The target is a putative acetyltransferase from Corynebacterium.

Target sequence: MTRDDYPDVARIHQAGLNTGNGAYEASPVTWEEFVDKKIPELCFVAEDEGTILGWVALMPFYHRPSLTGFLEDSIYIDPAASGRGVGTALLEHSAAKAKEWGAWTITGWIFEDNSASQALHAKAGFRKVGTLQRHGWMDYGPWSDRYRQCAIYEKLL

Starting minibinder: GLTFRSNAGNPLLVIRFLYKRAKLDAENPIVKLNMKRARAHLGMTIEEFLDIMKEKFGATEEEYQEYKKILEE

The predicted pose of the binder on its target:
């Protein structure tokens, strides 16, 4: 993933956010904000013949010594590329690279209403740990003005 | 077919992220591993790598010497 990829990364991100099931933020961050938070070696675009189909980015979950290998994923697939196994391939590739990098766990924090992302993580070998009932407050989209339930998934590396 | 691309070859992004982690806990074994591997992957000398931390990201002379010791291990 490079700066030149970011227009496509942000477009795909925005498509996911527009469903109301992507994240609490209504719009993508800048490239500079993105690379400030994400591990450069563990941000991937999936590409087919020059077309970006999706992306995954891993970040530290906490800035504590004991948790250095405990990561969080963000994954978004272009709706036009859905059903082609791109998401599973991205999660599997990122998990293999995260293990080489020294990580021992990847977590996914997924709205309970987002059944597609939950199915994707399960298919990629993540285990559902549980569901938080009042994770955060939603202020846009179909679930505006309510708490969101958040499913927690984990993959041991 | 499907191919994957990362930022692992971008020296400014990689070194900036590593400096942030080293500031928090340079003695962490994973941080040390990531510094050594990133420097080797980027094809840089220890001095070239740490000069970027100092000149671009504001690493202190004390931090420079501390991280030099780590990279020489």
């Amino acid at each position: 993933m490079t700066r030149d990829d970011y227009p496509d990364v942000a477009r795909i991100h925005q498509a996911g956010l527009n469903t109301g099931n992507g994240a609490y933020e209504a719009s993508p961050v800048t490239w500079e904000e993105f690379v400030d938070k994400k591990i450069p070696e563990l941000c991937f675009v999936a590409e087919d013949e020059g077309t970006i189909l999706g992306w995954v980015a891993l970040m530290p979950f906490y800035h504590r010594p004991s948790l250095t290998g405990f990561l969080e994923d963000s994954i978004y697939i272009d709706p036009a590329a859905s059903g082609r196994g791109v998401g599973t391939a991205l999660l599997e590739h990122s998990a293999a690279k995260a293990k080489e990098w020294g990580a021992w766990t990847i977590t996914g924090w997924i709205f309970e209403d987002n059944s597609a992302s939950q199915a994707l993580h399960a298919k990629a070998g993540f285990r559902k740990v549980g569901t938080l009932q009042r994770h955060g407050w939603m202020d846009y989209g179909p679930w505006s003005d309510r708490y969101r339930q958040c499913a927690i998934y984990e993959k041991l590396l | 077919g499907l191919t994957f691309r990362s930022n692992a070859g971008n020296p400014l992004l990689v070194i900036r992220f590593l400096y942030k982690r080293a500031k928090l806990d340079a003695e962490n074994p994973i941080v040390k591993l990531n510094m050594k591997r990133a420097r080797a992957h980027l094809g840089m000398t220890i001095e070239e790598f740490l000069d970027i931390m100092k000149e671009k990201f504001g690493a202190t002379e004390e931090e420079y010497q501390e991280y030099k010791k780590i990279l020489e291990e």

All structures and effects on binding here are computed, so they are presumably sensible estimates, but none has been measured.

Q: The first step changes the binder's L to M at position 13, in the first helix, where leucine rests against the target's V35 and P40. What does a longer side chain do?

A: It is predicted to impair binding. Methionine keeps both contacts and reaches target W31, but its flexibility may cost more than that gains. The starting design remains the template, the best so far, on which each step builds.

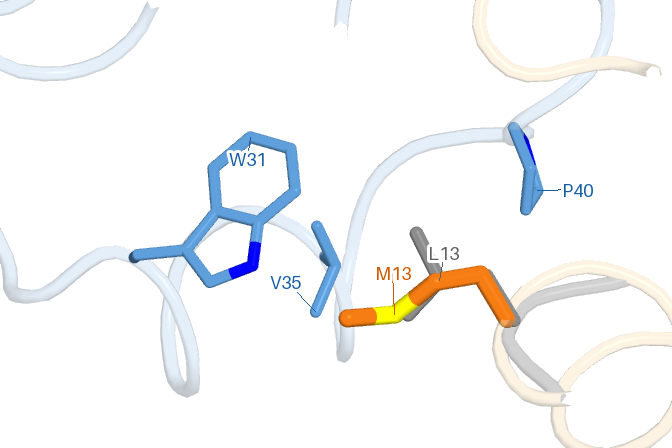
L to M at position 13, with the old side chain gray, the new one orange, and target W31, V35 and P40 blue. In every panel, a dashed line is a polar contact in that particular model; the discussion ignores those that don't recur across predictions.

Q: Binder N7, in a loop, touches the target's M1 and P40 and hydrogen-bonds to both backbones. How does N to W at position 7 fare?

A: Computed binding goes down, so the template stands. Tryptophan adds contacts with target W31, F34, V35 and C43, but both original hydrogen bonds give way to one with C43. Accommodating the ring probably displaces the loop.

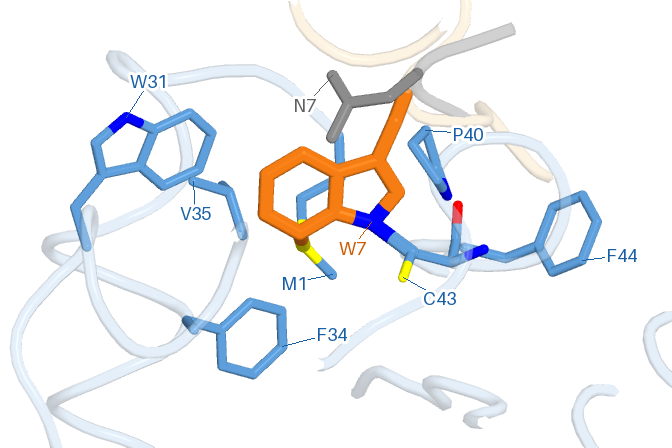
N to W at position 7, near target M1, W31, P40 and C43.

Q: Binder A8, in that loop, touches target E41, while binder R37, in the second helix, hydrogen-bonds to the backbone of target E100. What about A to N at position 8 with R to I at position 37?

A: Computed binding falls sharply, and neither is kept. The asparagine finds no lasting partner, the isoleucine only grazes E100, and binder N7 lets go of target P40. Either replacement could be responsible.

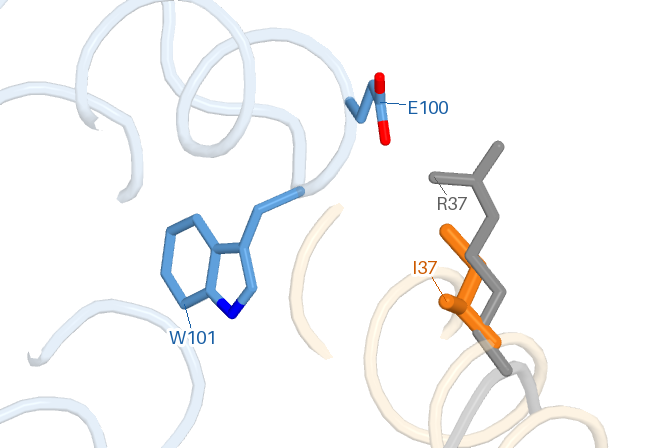
R to I at position 37, beside target E100 and W101.

Q: What follows from N to G at position 7, which removes the side chain lying against target M1 and P40?

A: Binding is predicted to improve, and G7 enters the template. Only the backbone hydrogen bond to P40 remains. Glycine may let the loop make that bond with less strain.

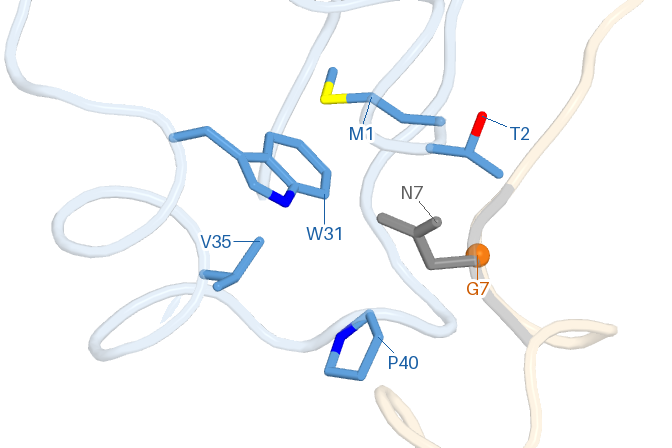
N to G at position 7, near target M1 and P40.

Q: Binder L2 leans on target A46, and binder T3, in the strand, hydrogen-bonds to the backbone of target E47. What comes of L to H at position 2 with T to Y at position 3?

A: The pair is predicted to impair binding severely and is dropped. The binder cannot be placed reliably, so no contacts explain the loss or separate the two replacements.

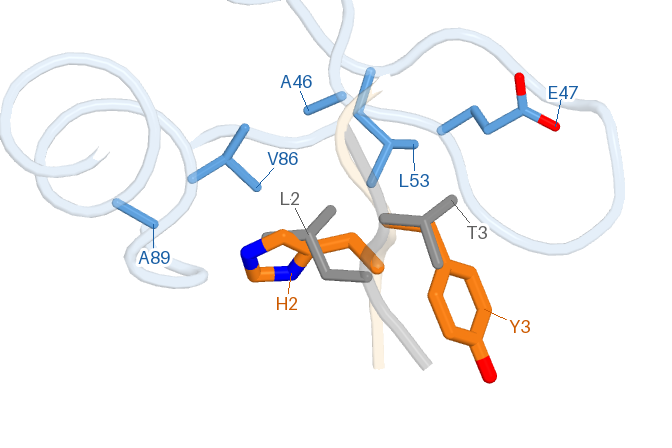
L to H at position 2 and T to Y at position 3, near target A46 and E47.

Q: From the second helix, binder I30 meets the target's T68, G102 and W104. Does I to M at position 30 matter?

A: Computed binding hardly moves, and I30 stays. Methionine trades target W104 for G69 and W101, while binder N28 loses its packing against target T68. The patch seems to accept either hydrophobic shape.

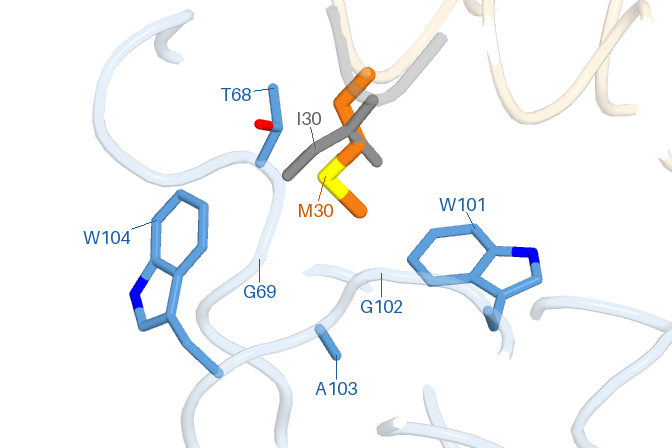
I to M at position 30, among target T68, G69, W101 and W104.

Q: Binder F17, in the first helix, lies across target K38, I39, P40 and P60. What happens with F to I at position 17?

A: Computed binding drops steeply, so F17 remains. No dependable arrangement of the complex emerges. One possibility is that isoleucine, which branches close to the backbone, sits badly in this helix.

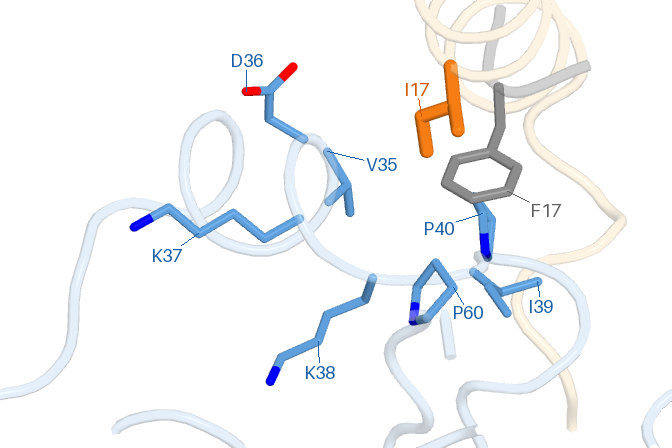
F to I at position 17, near target K38, I39, P40 and P60.

Q: Next come T to I at position 3 and N to D at position 10. The threonine bonds to the backbone of target E47, and the asparagine, in a loop, brushes target T2. Which way does this go?

A: Computed binding goes up, and both join the template. Isoleucine keeps the backbone pairing and rests against E47, while aspartate still only brushes T2. Binder F17 and I30 gain contact with target W101 as binder R21 shifts to target P60. Isoleucine's liking for strands may help, though its share cannot be isolated.

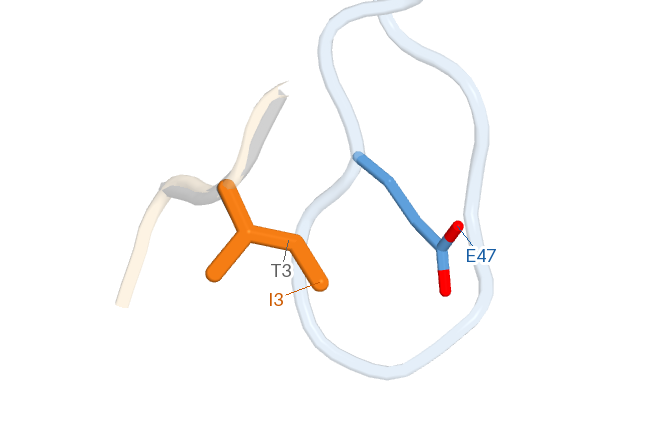
T to I at position 3, beside target E47.

Q: Binder K56, in the third helix, has no regular partner on the target. What does reversing its charge, K to E at position 56, achieve?

A: Predicted binding is essentially unchanged, and K56 stays. Glutamate finds no partner either, which probably explains the indifference.

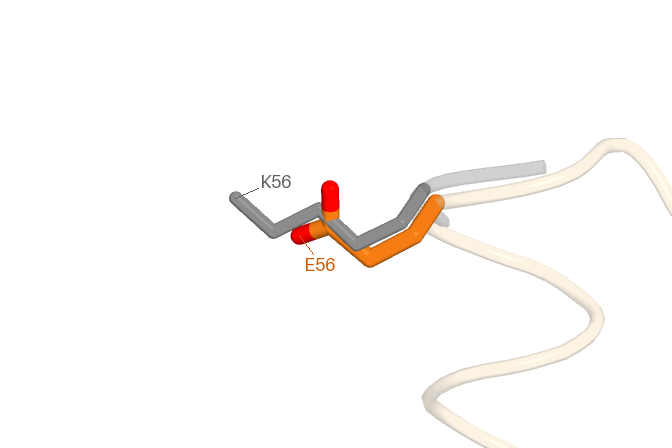
K to E at position 56, with no target residue near enough to draw.

Q: On the strand, binder F4 nestles among target A46, A89, L90 and H93. What is the effect of F to L at position 4?

A: It is predicted to impair binding greatly and is discarded. Leucine keeps the other partners but misses A89, and contacts shift elsewhere, with binder F17 leaving target K38. The pocket probably needs the larger, flat ring to fill it.

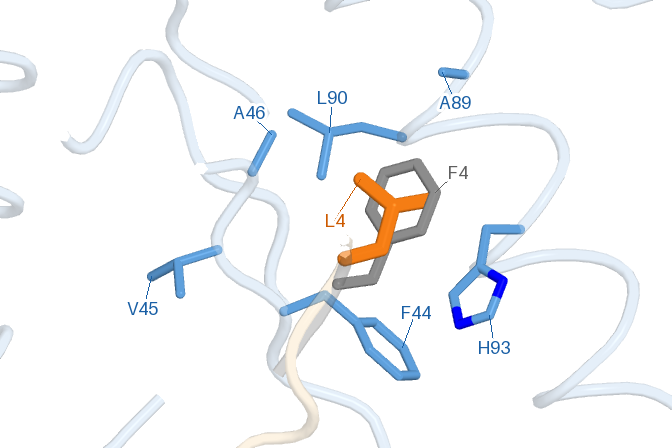
F to L at position 4, among target A46, A89, L90 and H93.

Q: Suppose that pocket receives F to Q at position 4, together with L to T at position 24, where the first helix skims target H63. What then?

A: Computed binding goes far down, and the template is unchanged. The binder's placement becomes uncertain. A polar amide in a largely hydrophobic pocket is a plausible cause, although the threonine may contribute.

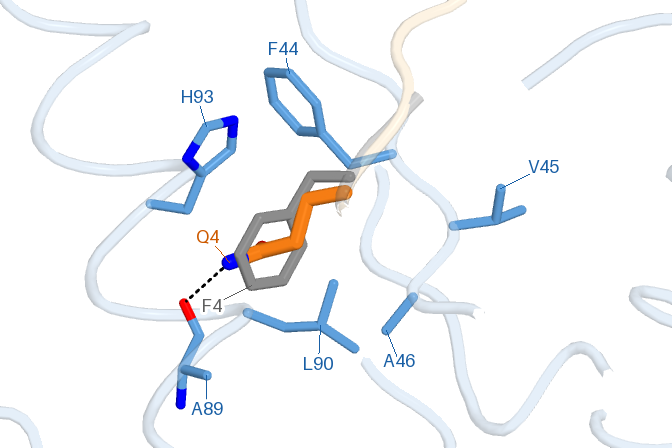
F to Q at position 4, near target A46, A89, L90 and H93.

Q: In the binder's loops, D10 grazes target T2, while N28 touches target T68 and hydrogen-bonds to it and to the backbone of target P65. How about D to F at position 10 with N to S at position 28?

A: Together they are predicted to impair binding heavily, so both are set aside. There is no trustworthy structure to inspect. Serine may be too short for those bonds, or phenylalanine may disturb its loop.

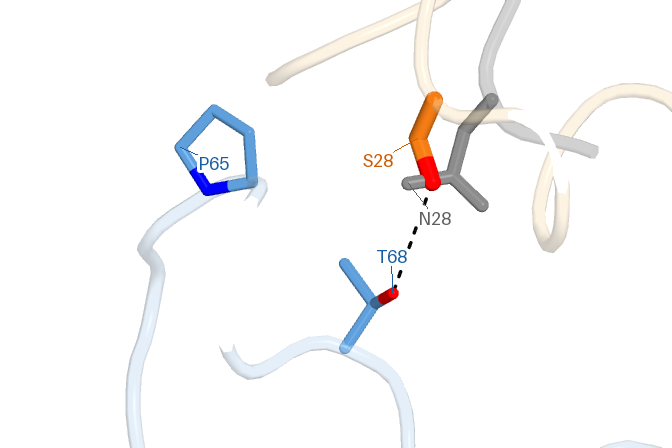
N to S at position 28, beside target P65 and T68.

Q: Binder S6, on the strand, pairs its backbone with target M1 and touches target E41 and F44. Where does S to W at position 6 lead?

A: To a large fall in computed binding, so S6 stays. Tryptophan retains M1 and F44 but loses E41, and binder G7 switches its backbone bond from target P40 to C43. The bulk probably pushes the adjoining loop out of place.

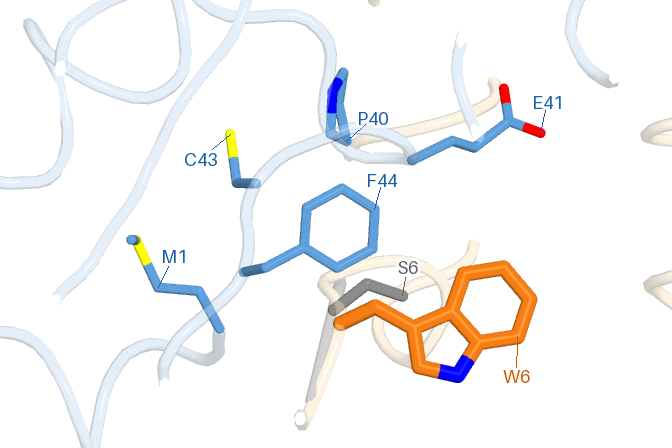
S to W at position 6, near target M1, P40, E41 and F44.

Q: The binder's terminal G1 lightly touches target E47, D48 and E49, and its loop residue D25 lies against target P65. What do G to N at position 1 and D to L at position 25 bring?

A: Computed binding stays about level, and neither is adopted. Asparagine remains at the fringe, and leucine meets P65 as aspartate did. Contacts gained and lost elsewhere may cancel out.

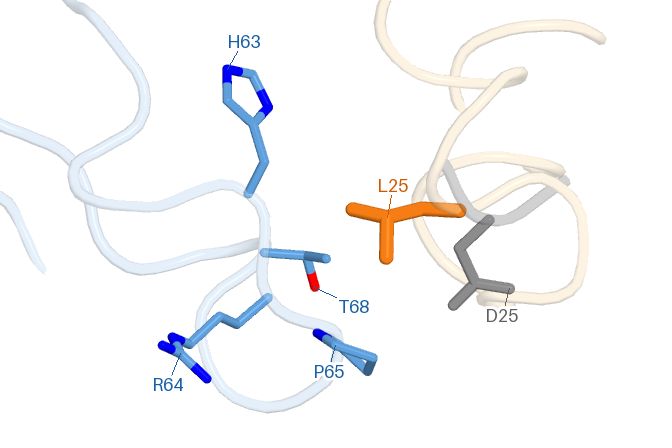
D to L at position 25, near target H63, R64, P65 and T68.

Q: In the first helix, binder R21 now touches target P60 and hydrogen-bonds to target H63. What results from R to L at position 21?

A: This replacement is predicted to improve binding and passes into the template. Leucine gives up both contacts and settles against target W101, which binder F17 no longer touches. A compact hydrophobic group probably suits that aromatic surface better than a long, charged one.

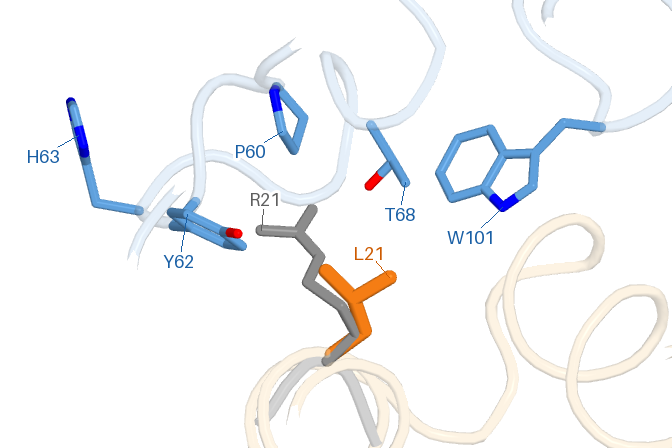
R to L at position 21, among target P60, H63 and W101.

Q: On the strand, binder R5 pairs with the backbones of target M1 and V45, rests on V45, and forms salt bridges with target D5 and E47. Binder F17 covers target K37 through P40, plus P60. How do R to V at position 5 and F to M at position 17 turn out?

A: Computed binding goes down, and the template holds. Valine keeps only the backbone bonds, and methionine misses P60. The lost salt bridges are a likely cost, but this step cannot apportion the blame.

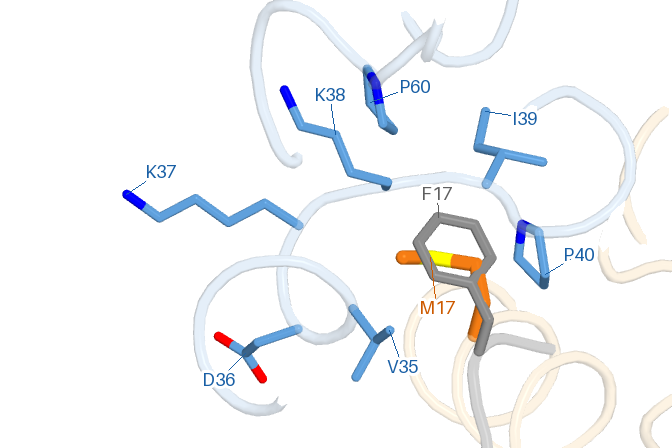
F to M at position 17, near target K37, K38, I39, P40 and P60.

Q: Now take D to E at position 10, where aspartate just reaches target T2, and F to S at position 17, removing the ring from that same patch. What is the result?

A: Predicted binding is about the same, and the template keeps D10 and F17. Glutamate sits more firmly against T2, while serine touches only target P40. Either glutamate compensates or the ring matters less than its contacts suggest, so isoleucine's earlier penalty may reflect its shape.

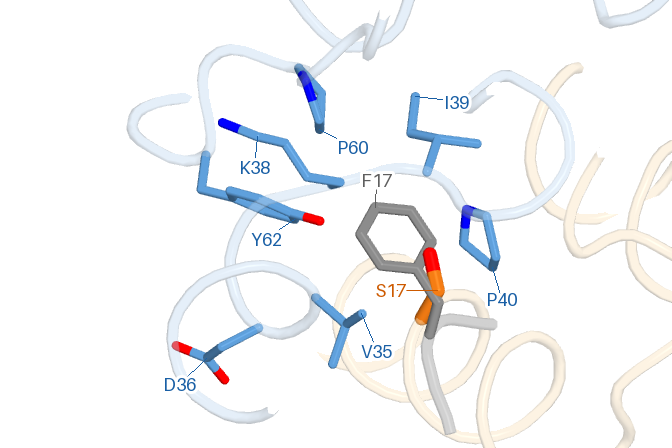
F to S at position 17, near target K38, I39, P40 and P60.

Q: What of S to G at position 6, where the strand's serine bonds to target M1 and touches target E41 and F44?

A: Glycine is predicted to impair binding and is not retained. The bond to M1 disappears, and binder G7, A8 and L13 lose their respective holds on target P40, E41 and W31. Added flexibility probably loosens the end of the strand.

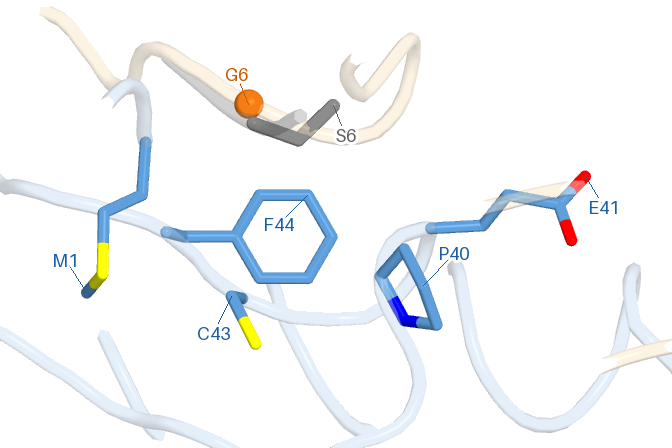
S to G at position 6, near target M1, P40, E41 and F44.

The best design overall carries I3, G7, D10 and L21. Its computed binding is far above that of the start, and its interface is modelled with confidence.

Final sequence: GLIFRSGAGDPLLVIRFLYKLAKLDAENPIVKLNMKRARAHLGMTIEEFLDIMKEKFGATEEEYQEYKKILEE

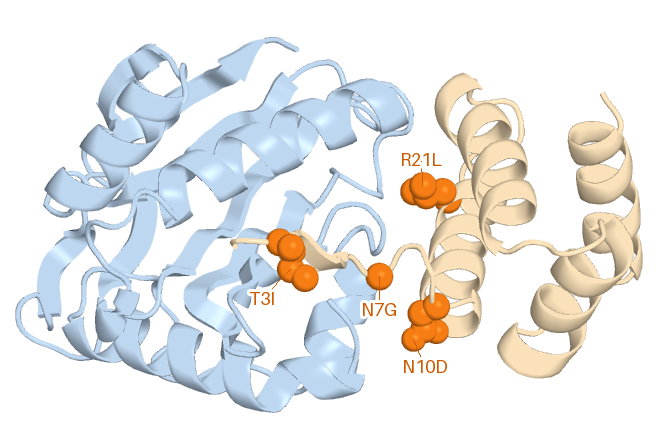
The final complex, with the target pale blue, the binder pale orange, and side chains that differ from the start as orange spheres.

The predictions favor a binder whose strand, at positions 3 to 6, pairs with the backbone of target M1, V45 and E47. They favor phenylalanine at position 4 for the pocket of target A46, A89, L90 and H93, and probably arginine at position 5 for target D5 and E47. Serine at position 6 and glycine at position 7 preserve the backbone bond to target P40, whose loss repeatedly accompanies lower computed binding. Binder I3 and D10 are supported only as a pair.

Further along, the predictions favor hydrophobic side chains against target W101: leucine at position 21, and isoleucine or methionine at position 30. Binder N28 supplies hydrogen bonds that are probably worth keeping, while positions 1, 25 and 56 appear tolerant. The things to avoid are a smaller side chain at position 4, tryptophan at 6 or 7, glycine at 6, methionine at 13 and isoleucine at 17.